Biochemist: The target is an ATP-cone domain-containing protein, with this sequence: MPKTVIKKDGRKEPFIKEKIVVSAVKSGASVEVARDIAEKIEEHPKDEIKTLWIRKQVSDELKLHNPDWLKRWYSYDKNVKRLHKYGY

The starting minibinder is: MEELMKKLSKKEQKLLLALVEIGIKALKKGDYDTFENTLKQAVKYLGISVADFADGVEETMDEEEAAAAQ

Modelled complex:
């Protein structure tokens, strides 16, 4: 079970699956689907996971459900975090 | 949040902050039904998108985490 997220700059933060839920809902997923995505990531066996790995898992799941949700995910990330897209 | 609040009256701003707080507390308890209701109420009573509300929730969660870490 993940306990720690390693950010791009090496910082360690607690794993908070609710942030994954909120991020997926922001991209268009229903609460039910967002919850399923977050629970799959929570079931991962490693204690420490990288934020980039989480982003890949979320984006892969959004694509499986609806390619338009993936487009929205990238649009939000690109437009808001353009200068810092590697760390988020 | 600042951009969201510019469109809203003072009453609506207070409702937005309350819904965000309720939604975050619900998520922390695993009460996804209540969280979903805060999304619906934000759309219905404030006229903001689900995406904009969720962005405000996300920002607030990040601020709370930063404050707890110092």
């Amino acid at each position: 079970m993940p306990k720690t997220v390693i950010k791009k700059d090496g910082r360690k933060e607690p794993f908070i699956k609710e942030k994954i839920v909120v991020s997926a809902v922001k991209s268009g997923a229903s609460v039910e689907v967002a919850r399923d995505i977050a629970e799959k990531i929570e079931e991962h066996p490693k204690d420490e996971i990288k934020t980039l790995w989480i982003r890949k898992q979320v984006s892969d799941e959004l694509k499986l459900h609806n390619p338009d949700w993936l487009k929205r995910w990238y649009s939000y990330d690109k437009n808001v975090k353009r200068l810092h897209k590697y760390g988020y | 949040m600042e951009e969201l609040m510019k469109k809203l009256s003072k009453k609506e701003q207070k409702l937005l902050l309350a819904l965000v707080e309720i939604g975050i507390k619900a998520l922390k308890k695993g009460d996804y039904d209540t969280f979903e209701n805060t999304l619906k109420q934000a759309v219905k009573y404030l006229g903001i998108s689900v995406a904009d509300f969720a962005d405000g929730v996300e920002e607030t969660m990040d601020e709370e985490e930063a404050a707890a870490a110092q």

Structural biologist: All structures and changes in binding discussed here are computed predictions, not measurements.

Biochemist: What does L15F/K28M/D62E do in the first trial?

Structural biologist: Predicted affinity increases, and this becomes the baseline. Binder M28 rests against target E18, which the lysine only grazed. Position 15 has no steady target contact either way, and E62 loses the aspartate's salt bridge to target K19. Better packing at 28 may help, but the three substitutions cannot be separated.

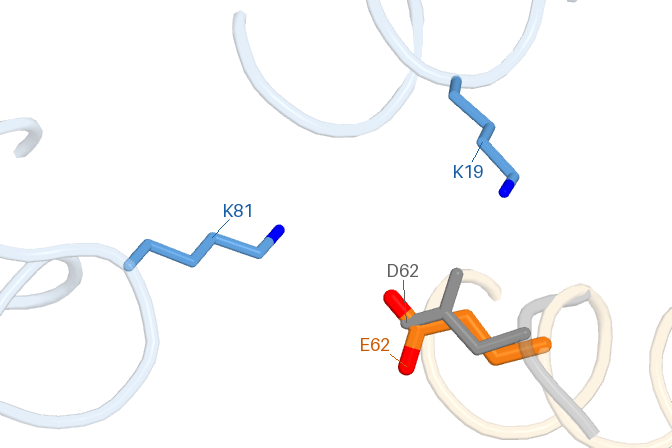
D62E near target K19 and K81, with the old side chain gray, the new one orange and target residues blue. Dashes in these pictures mark polar contacts in a single prediction; the description keeps to bonds found in a majority of the models.

Biochemist: How about L27H/E58L/E65N?

Structural biologist: Predicted affinity decreases sharply, and no reliable binding pose emerges. In the baseline, binder L27 lies against target E18 and V21, while E58 and E65 form salt bridges to target K26 and K19. Losing those charges and making position 27 polar could each contribute.

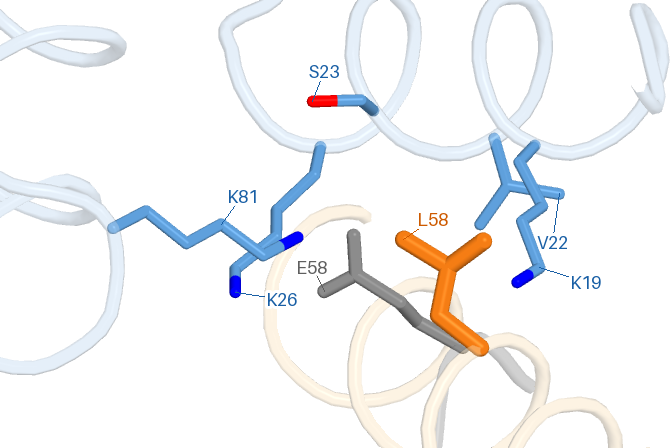
E58L overlaid on the baseline pose, with target K19, V22, S23 and K26.

Biochemist: And E36M on its own?

Structural biologist: It brings a large decrease in predicted affinity, leaving the binder's placement uncertain. Binder E36 sits against target V31. Methionine might seem a natural partner for valine, so that contact doesn't explain the result.

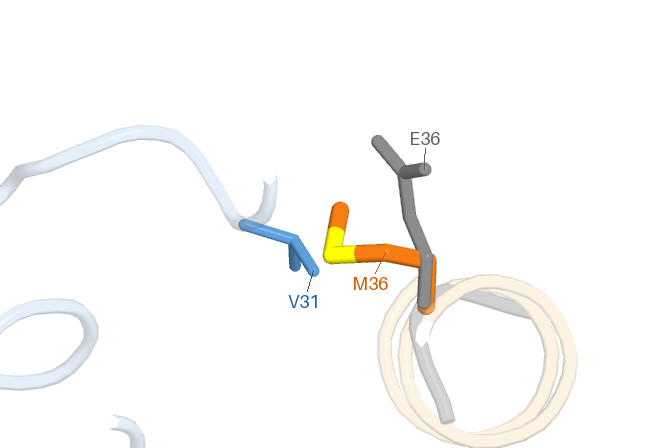
E36M beside target V31, superimposed on the baseline pose.

Biochemist: What happens with F35W/E36F/E65L?

Structural biologist: Predicted affinity decreases steeply, with no dependable model of the complex. Binder F35 and E36 both touch target V31, and larger rings may crowd it. E65L also removes the charge that pairs with target K19.

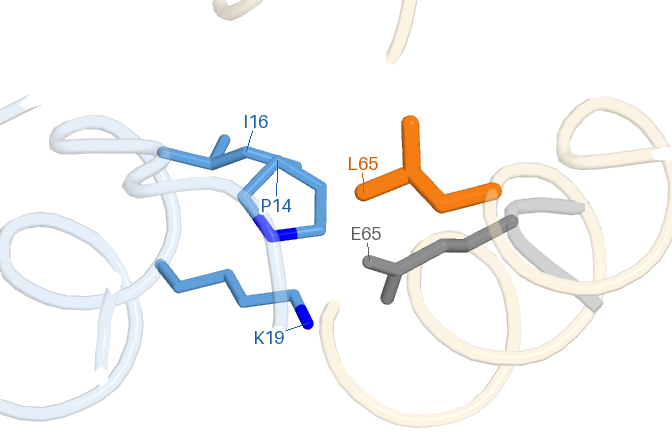
E65L placed on the baseline pose, near target P14, I16 and K19.

Biochemist: Where does L27F/E36D/E58F lead?

Structural biologist: To a large decrease in predicted affinity and another unresolved pose. The binder gains bulk where L27 met target E18 and V21, shortens the side chain facing target V31, and gives up the charge paired with target K26. Any of these could be responsible.

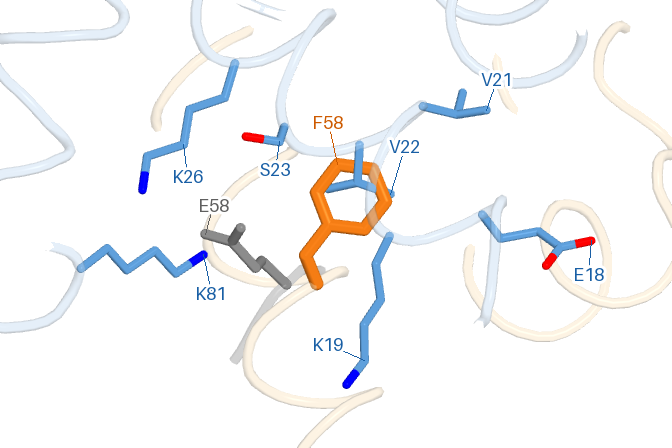
E58F overlaid on the baseline pose, with target K19, V22, S23 and K26 among its neighbors.

Biochemist: What about V57L, in the binder's fourth helix?

Structural biologist: Predicted affinity increases, so V57L joins the baseline. Both side chains contact target V22, but leucine reaches farther and probably fills that hydrophobic spot better. Elsewhere, binder E62 gains a salt bridge to target K19, while binder L39 eases away from target V25.

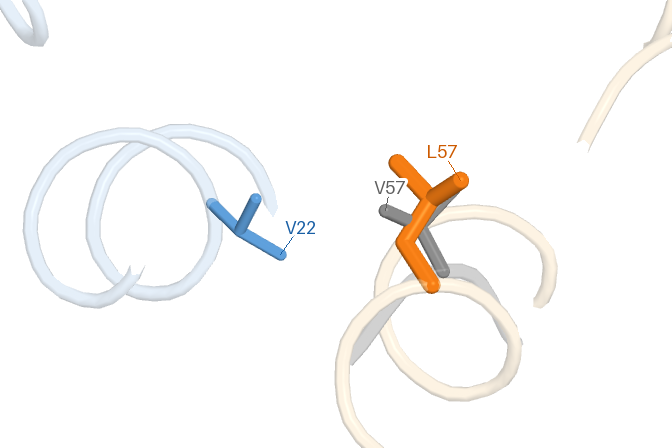
V57L next to target V22.

Biochemist: How does Y32Q/L57R/E59V fare?

Structural biologist: There is a steep decrease in predicted affinity, and the binder cannot be placed reliably. Its Y32 ring spanned target V21, V31 and R35, a surface glutamine would struggle to cover. Arginine puts a charge where L57 met target V22, and valine shortens the side chain that touched target Y86.

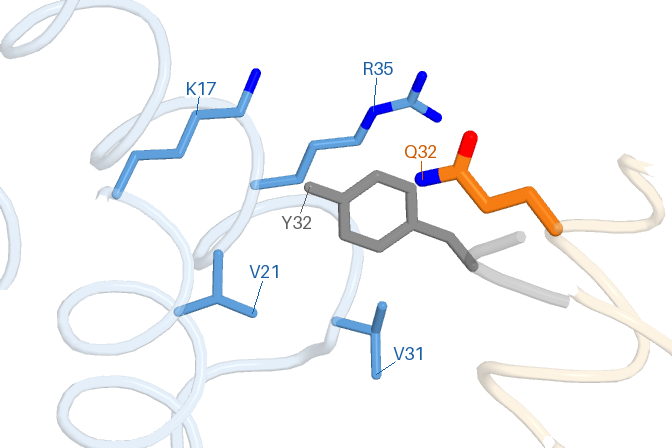
Y32Q superimposed on the baseline pose, with target K17, V21, V31 and R35.

Biochemist: What comes of L27I/A54V/L57A?

Structural biologist: Predicted affinity decreases greatly. Binder I27 still meets target E18 and V21, and V54 touches target V22 as well as K26, but A57 no longer holds V22. Binder E62 also loses its salt bridge to target K19. Despite new contacts elsewhere, I suspect the space left at 57 is costly, though it isn't isolated here.

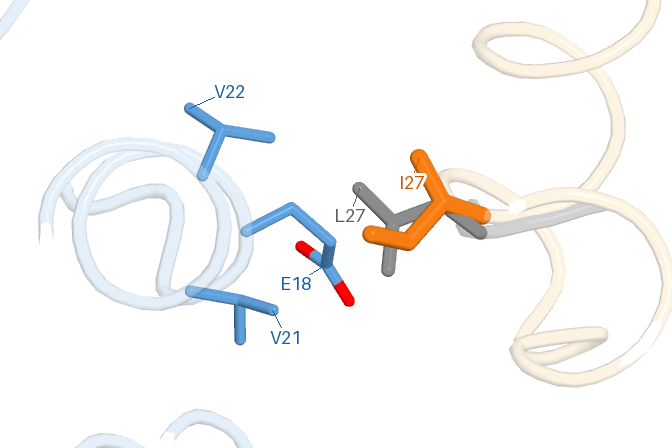
L27I with target E18, V21 and V22.

Biochemist: And A54V/L57E/E59Y?

Structural biologist: The decrease in predicted affinity is large, and the pose is uncertain. Glutamate at binder position 57 would put a charge against hydrophobic target V22, a plausible penalty. The binder also gains bulk where A54 met target K26 and E59 met target Y86.

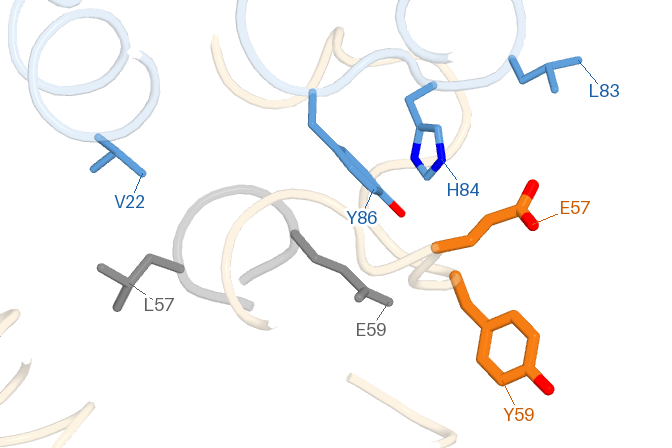
L57E and E59Y laid onto the baseline pose, with target V22, L83, H84 and Y86.

Biochemist: What is the effect of M28R/A51Y/E58L?

Structural biologist: Predicted affinity is essentially unchanged, and the baseline stays. Binder Y51 lies against target K26 and Y76, which alanine only brushed, and hydrogen bonds to target D77. Binder L58 contacts target K19, V22 and Y86 but cannot form the salt bridge to K26, while R28 scarcely reaches target E18. Gains and losses may cancel, and the charge at 58 is evidently dispensable in this combination.

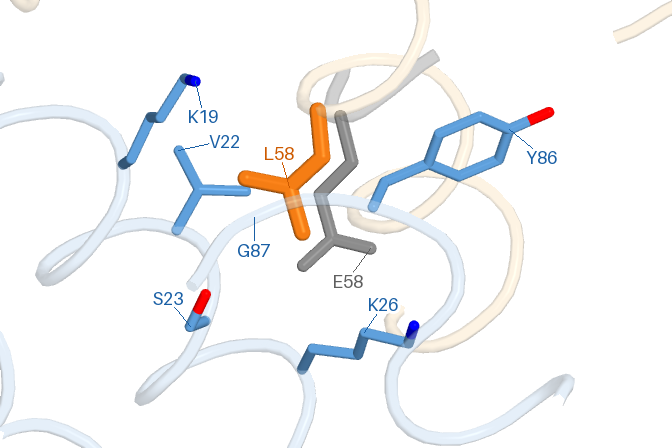
E58L among target K19, V22, S23, K26 and Y86.

Biochemist: What does L39W do, in the third helix?

Structural biologist: Predicted affinity decreases sharply. The tryptophan makes firm contact with target V25, which leucine only skimmed. However, binder Y32 loses its contact with target V21, D55 its packing against K26, and E62 its contact with Y86. The big ring seems to shift the partners, gaining locally at the expense of the wider fit.

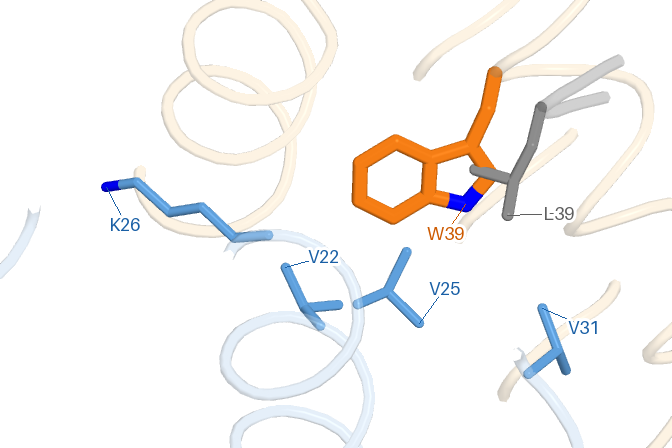
L39W with target V22, V25, K26 and V31.

Biochemist: How about E62D alone?

Structural biologist: That decreases predicted affinity. Binder D62 keeps the salt bridge to target K19 but loses the contact with target Y86. The charge is the same, so glutamate's extra methylene probably matters by letting it reach both.

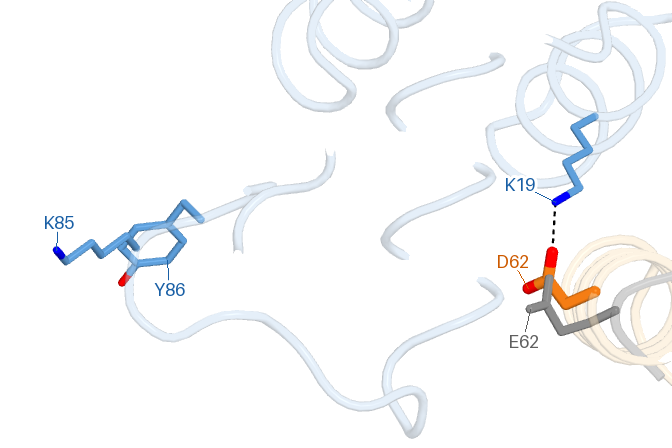
E62D near target K19, K85 and Y86.

Biochemist: And M28E/V43Y/E62K?

Structural biologist: A decrease in predicted affinity follows. Binder K62 holds neither target K19 nor Y86, and E28 hardly touches target E18, where methionine sat closely. Both substitutions put like charges near each other, which may explain the loss. Binder position 43 has no steady target contact before or after.

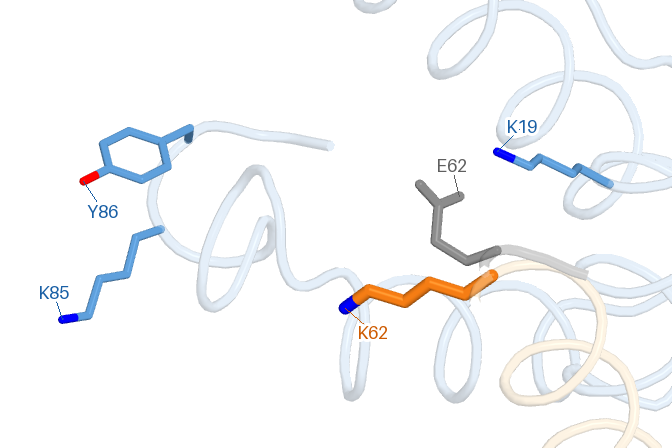
E62K with target K19, K85 and Y86.

Biochemist: What happens with M28Y/D55Q/E59I?

Structural biologist: Predicted affinity decreases. Binder Y28 adds target I16 to its contact with E18, but Q55, though still against target K26, lacks the aspartate's salt bridge. Binder I59 and E62 both lose touch with target Y86. Those losses appear to outweigh the ring's added reach.

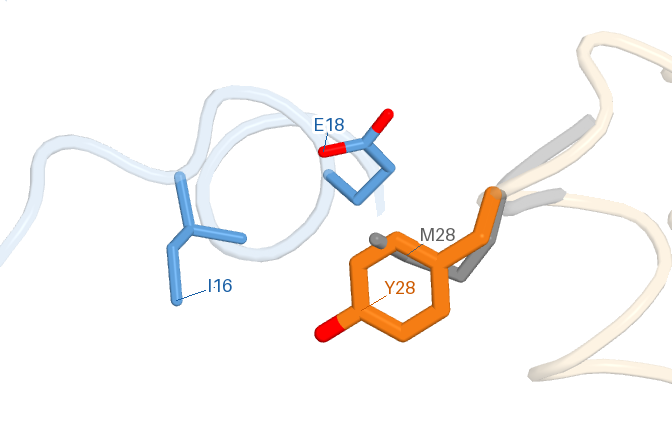
M28Y beside target I16 and E18.

Biochemist: How does A54K/E58V/E59W turn out?

Structural biologist: With a large decrease in predicted affinity and no trustworthy pose. Binder A54 and E58 both contact target K26, so adding a positive charge while removing a negative one could repel that lysine. Tryptophan at 59 may also crowd target Y86.

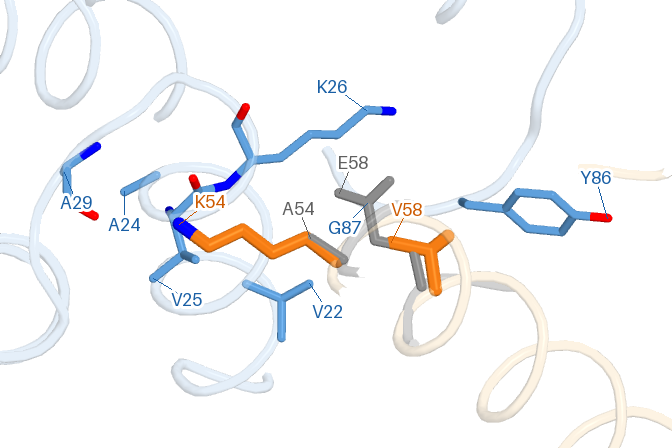
A54K and E58V overlaid on the baseline pose, with target V22, V25, K26 and Y86.

Biochemist: What about K7G/D33E/E65Q?

Structural biologist: Predicted affinity increases, and all three enter the baseline. Binder Q65 trades a salt bridge to target K19 for a hydrogen bond and adds contact with target I16. Binder E58 gains a hydrogen bond to target S23, and E62 gains one to the backbone of target G87. Positions 7 and 33 have no steady target contact, making Q65 the likeliest contributor, though indirect effects remain possible.

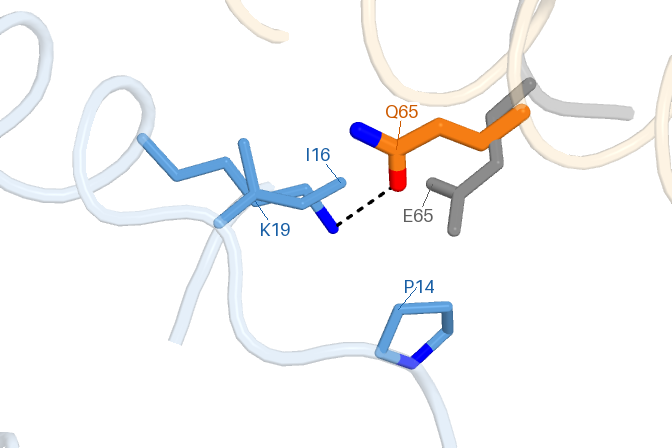
E65Q near target P14, I16 and K19.

Biochemist: And E3D/L39Q/E62D?

Structural biologist: Here predicted affinity decreases greatly. Binder D62 retains the salt bridge to target K19 but loses Y86 and the G87 backbone. Binder E58 and E59 also lose their contacts with target V22 and Y86, respectively. Position 3 has no steady target contact, and Q39, like leucine, only brushes target V25 and V31. E62D was unfavorable alone, and a polar residue near those valines may add to the cost.

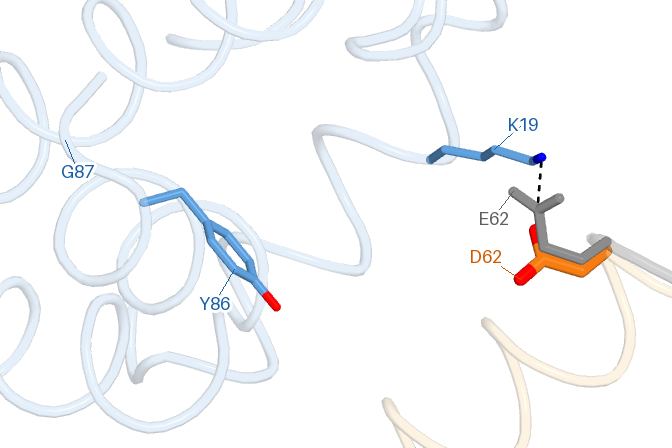
E62D with target K19, Y86 and G87.

Biochemist: What does F35P/E36I/L57I do?

Structural biologist: It produces a steep decrease in predicted affinity, with no credible pose. Proline removes the ring that met target V31 and may distort the binder's third helix. The isoleucines reshape the side chains facing target V31 and V22, so the cause could be shared.

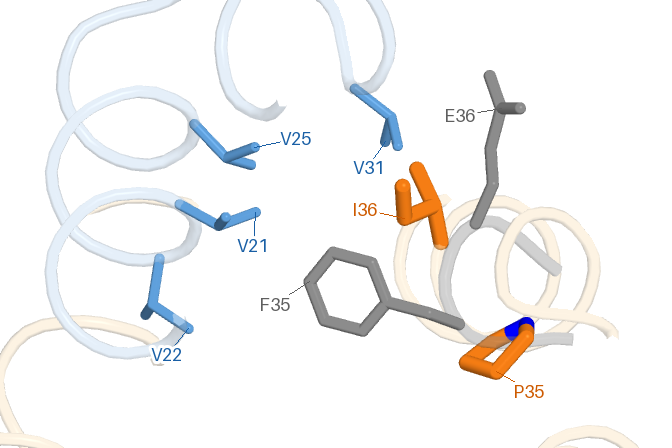
F35P and E36I superimposed on the baseline pose, with target V21, V22, V25 and V31.

Biochemist: Which design is best overall?

Structural biologist: The one carrying K7G/L15F/K28M/D33E/V57L/D62E/E65Q. Its predicted affinity is far higher than the starting design's, and its interface is modelled with confidence. The sequence is: MEELMKGLSKKEQKFLLALVEIGIKALMKGDYETFENTLKQAVKYLGISVADFADGLEETMEEEQAAAAQ

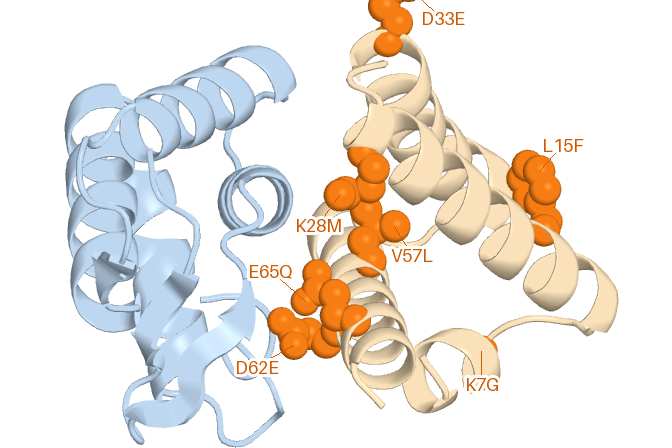
The final complex, with the target pale blue, the binder pale orange and side chains that differ from the start as orange spheres.

Biochemist: So what does this target want from a binder?

Structural biologist: The predictions favor well-fitted hydrophobic side chains against target V21, V22 and V31. The best evidence is for leucine at binder position 57, facing V22. Binder L27 covers target E18 and V21, with M28 and M61 also against E18. Binder Y32, F35 and E36 surround target V31, and that glutamate is worth keeping even though its contact doesn't reveal why.

Around this patch, the predictions favor acidic or polar partners for the target's lysines. Binder D55 and E58 pair with K26, beside a small A54, although E58 can be traded in at least one combination. Position 62 suits glutamate, long enough to reach target K19, Y86 and the G87 backbone, with binder E59 also against Y86. Glutamine at 65 serves target I16 and K19.

They disfavor tryptophan at 39, methionine at 36 and aspartate at 62. With less certainty, since these came in combinations, they disfavor a small or charged residue at 57, positive charges facing the target's lysines, and proline in the third helix. An added contact appears worthwhile only when the rest of the interface keeps its fit.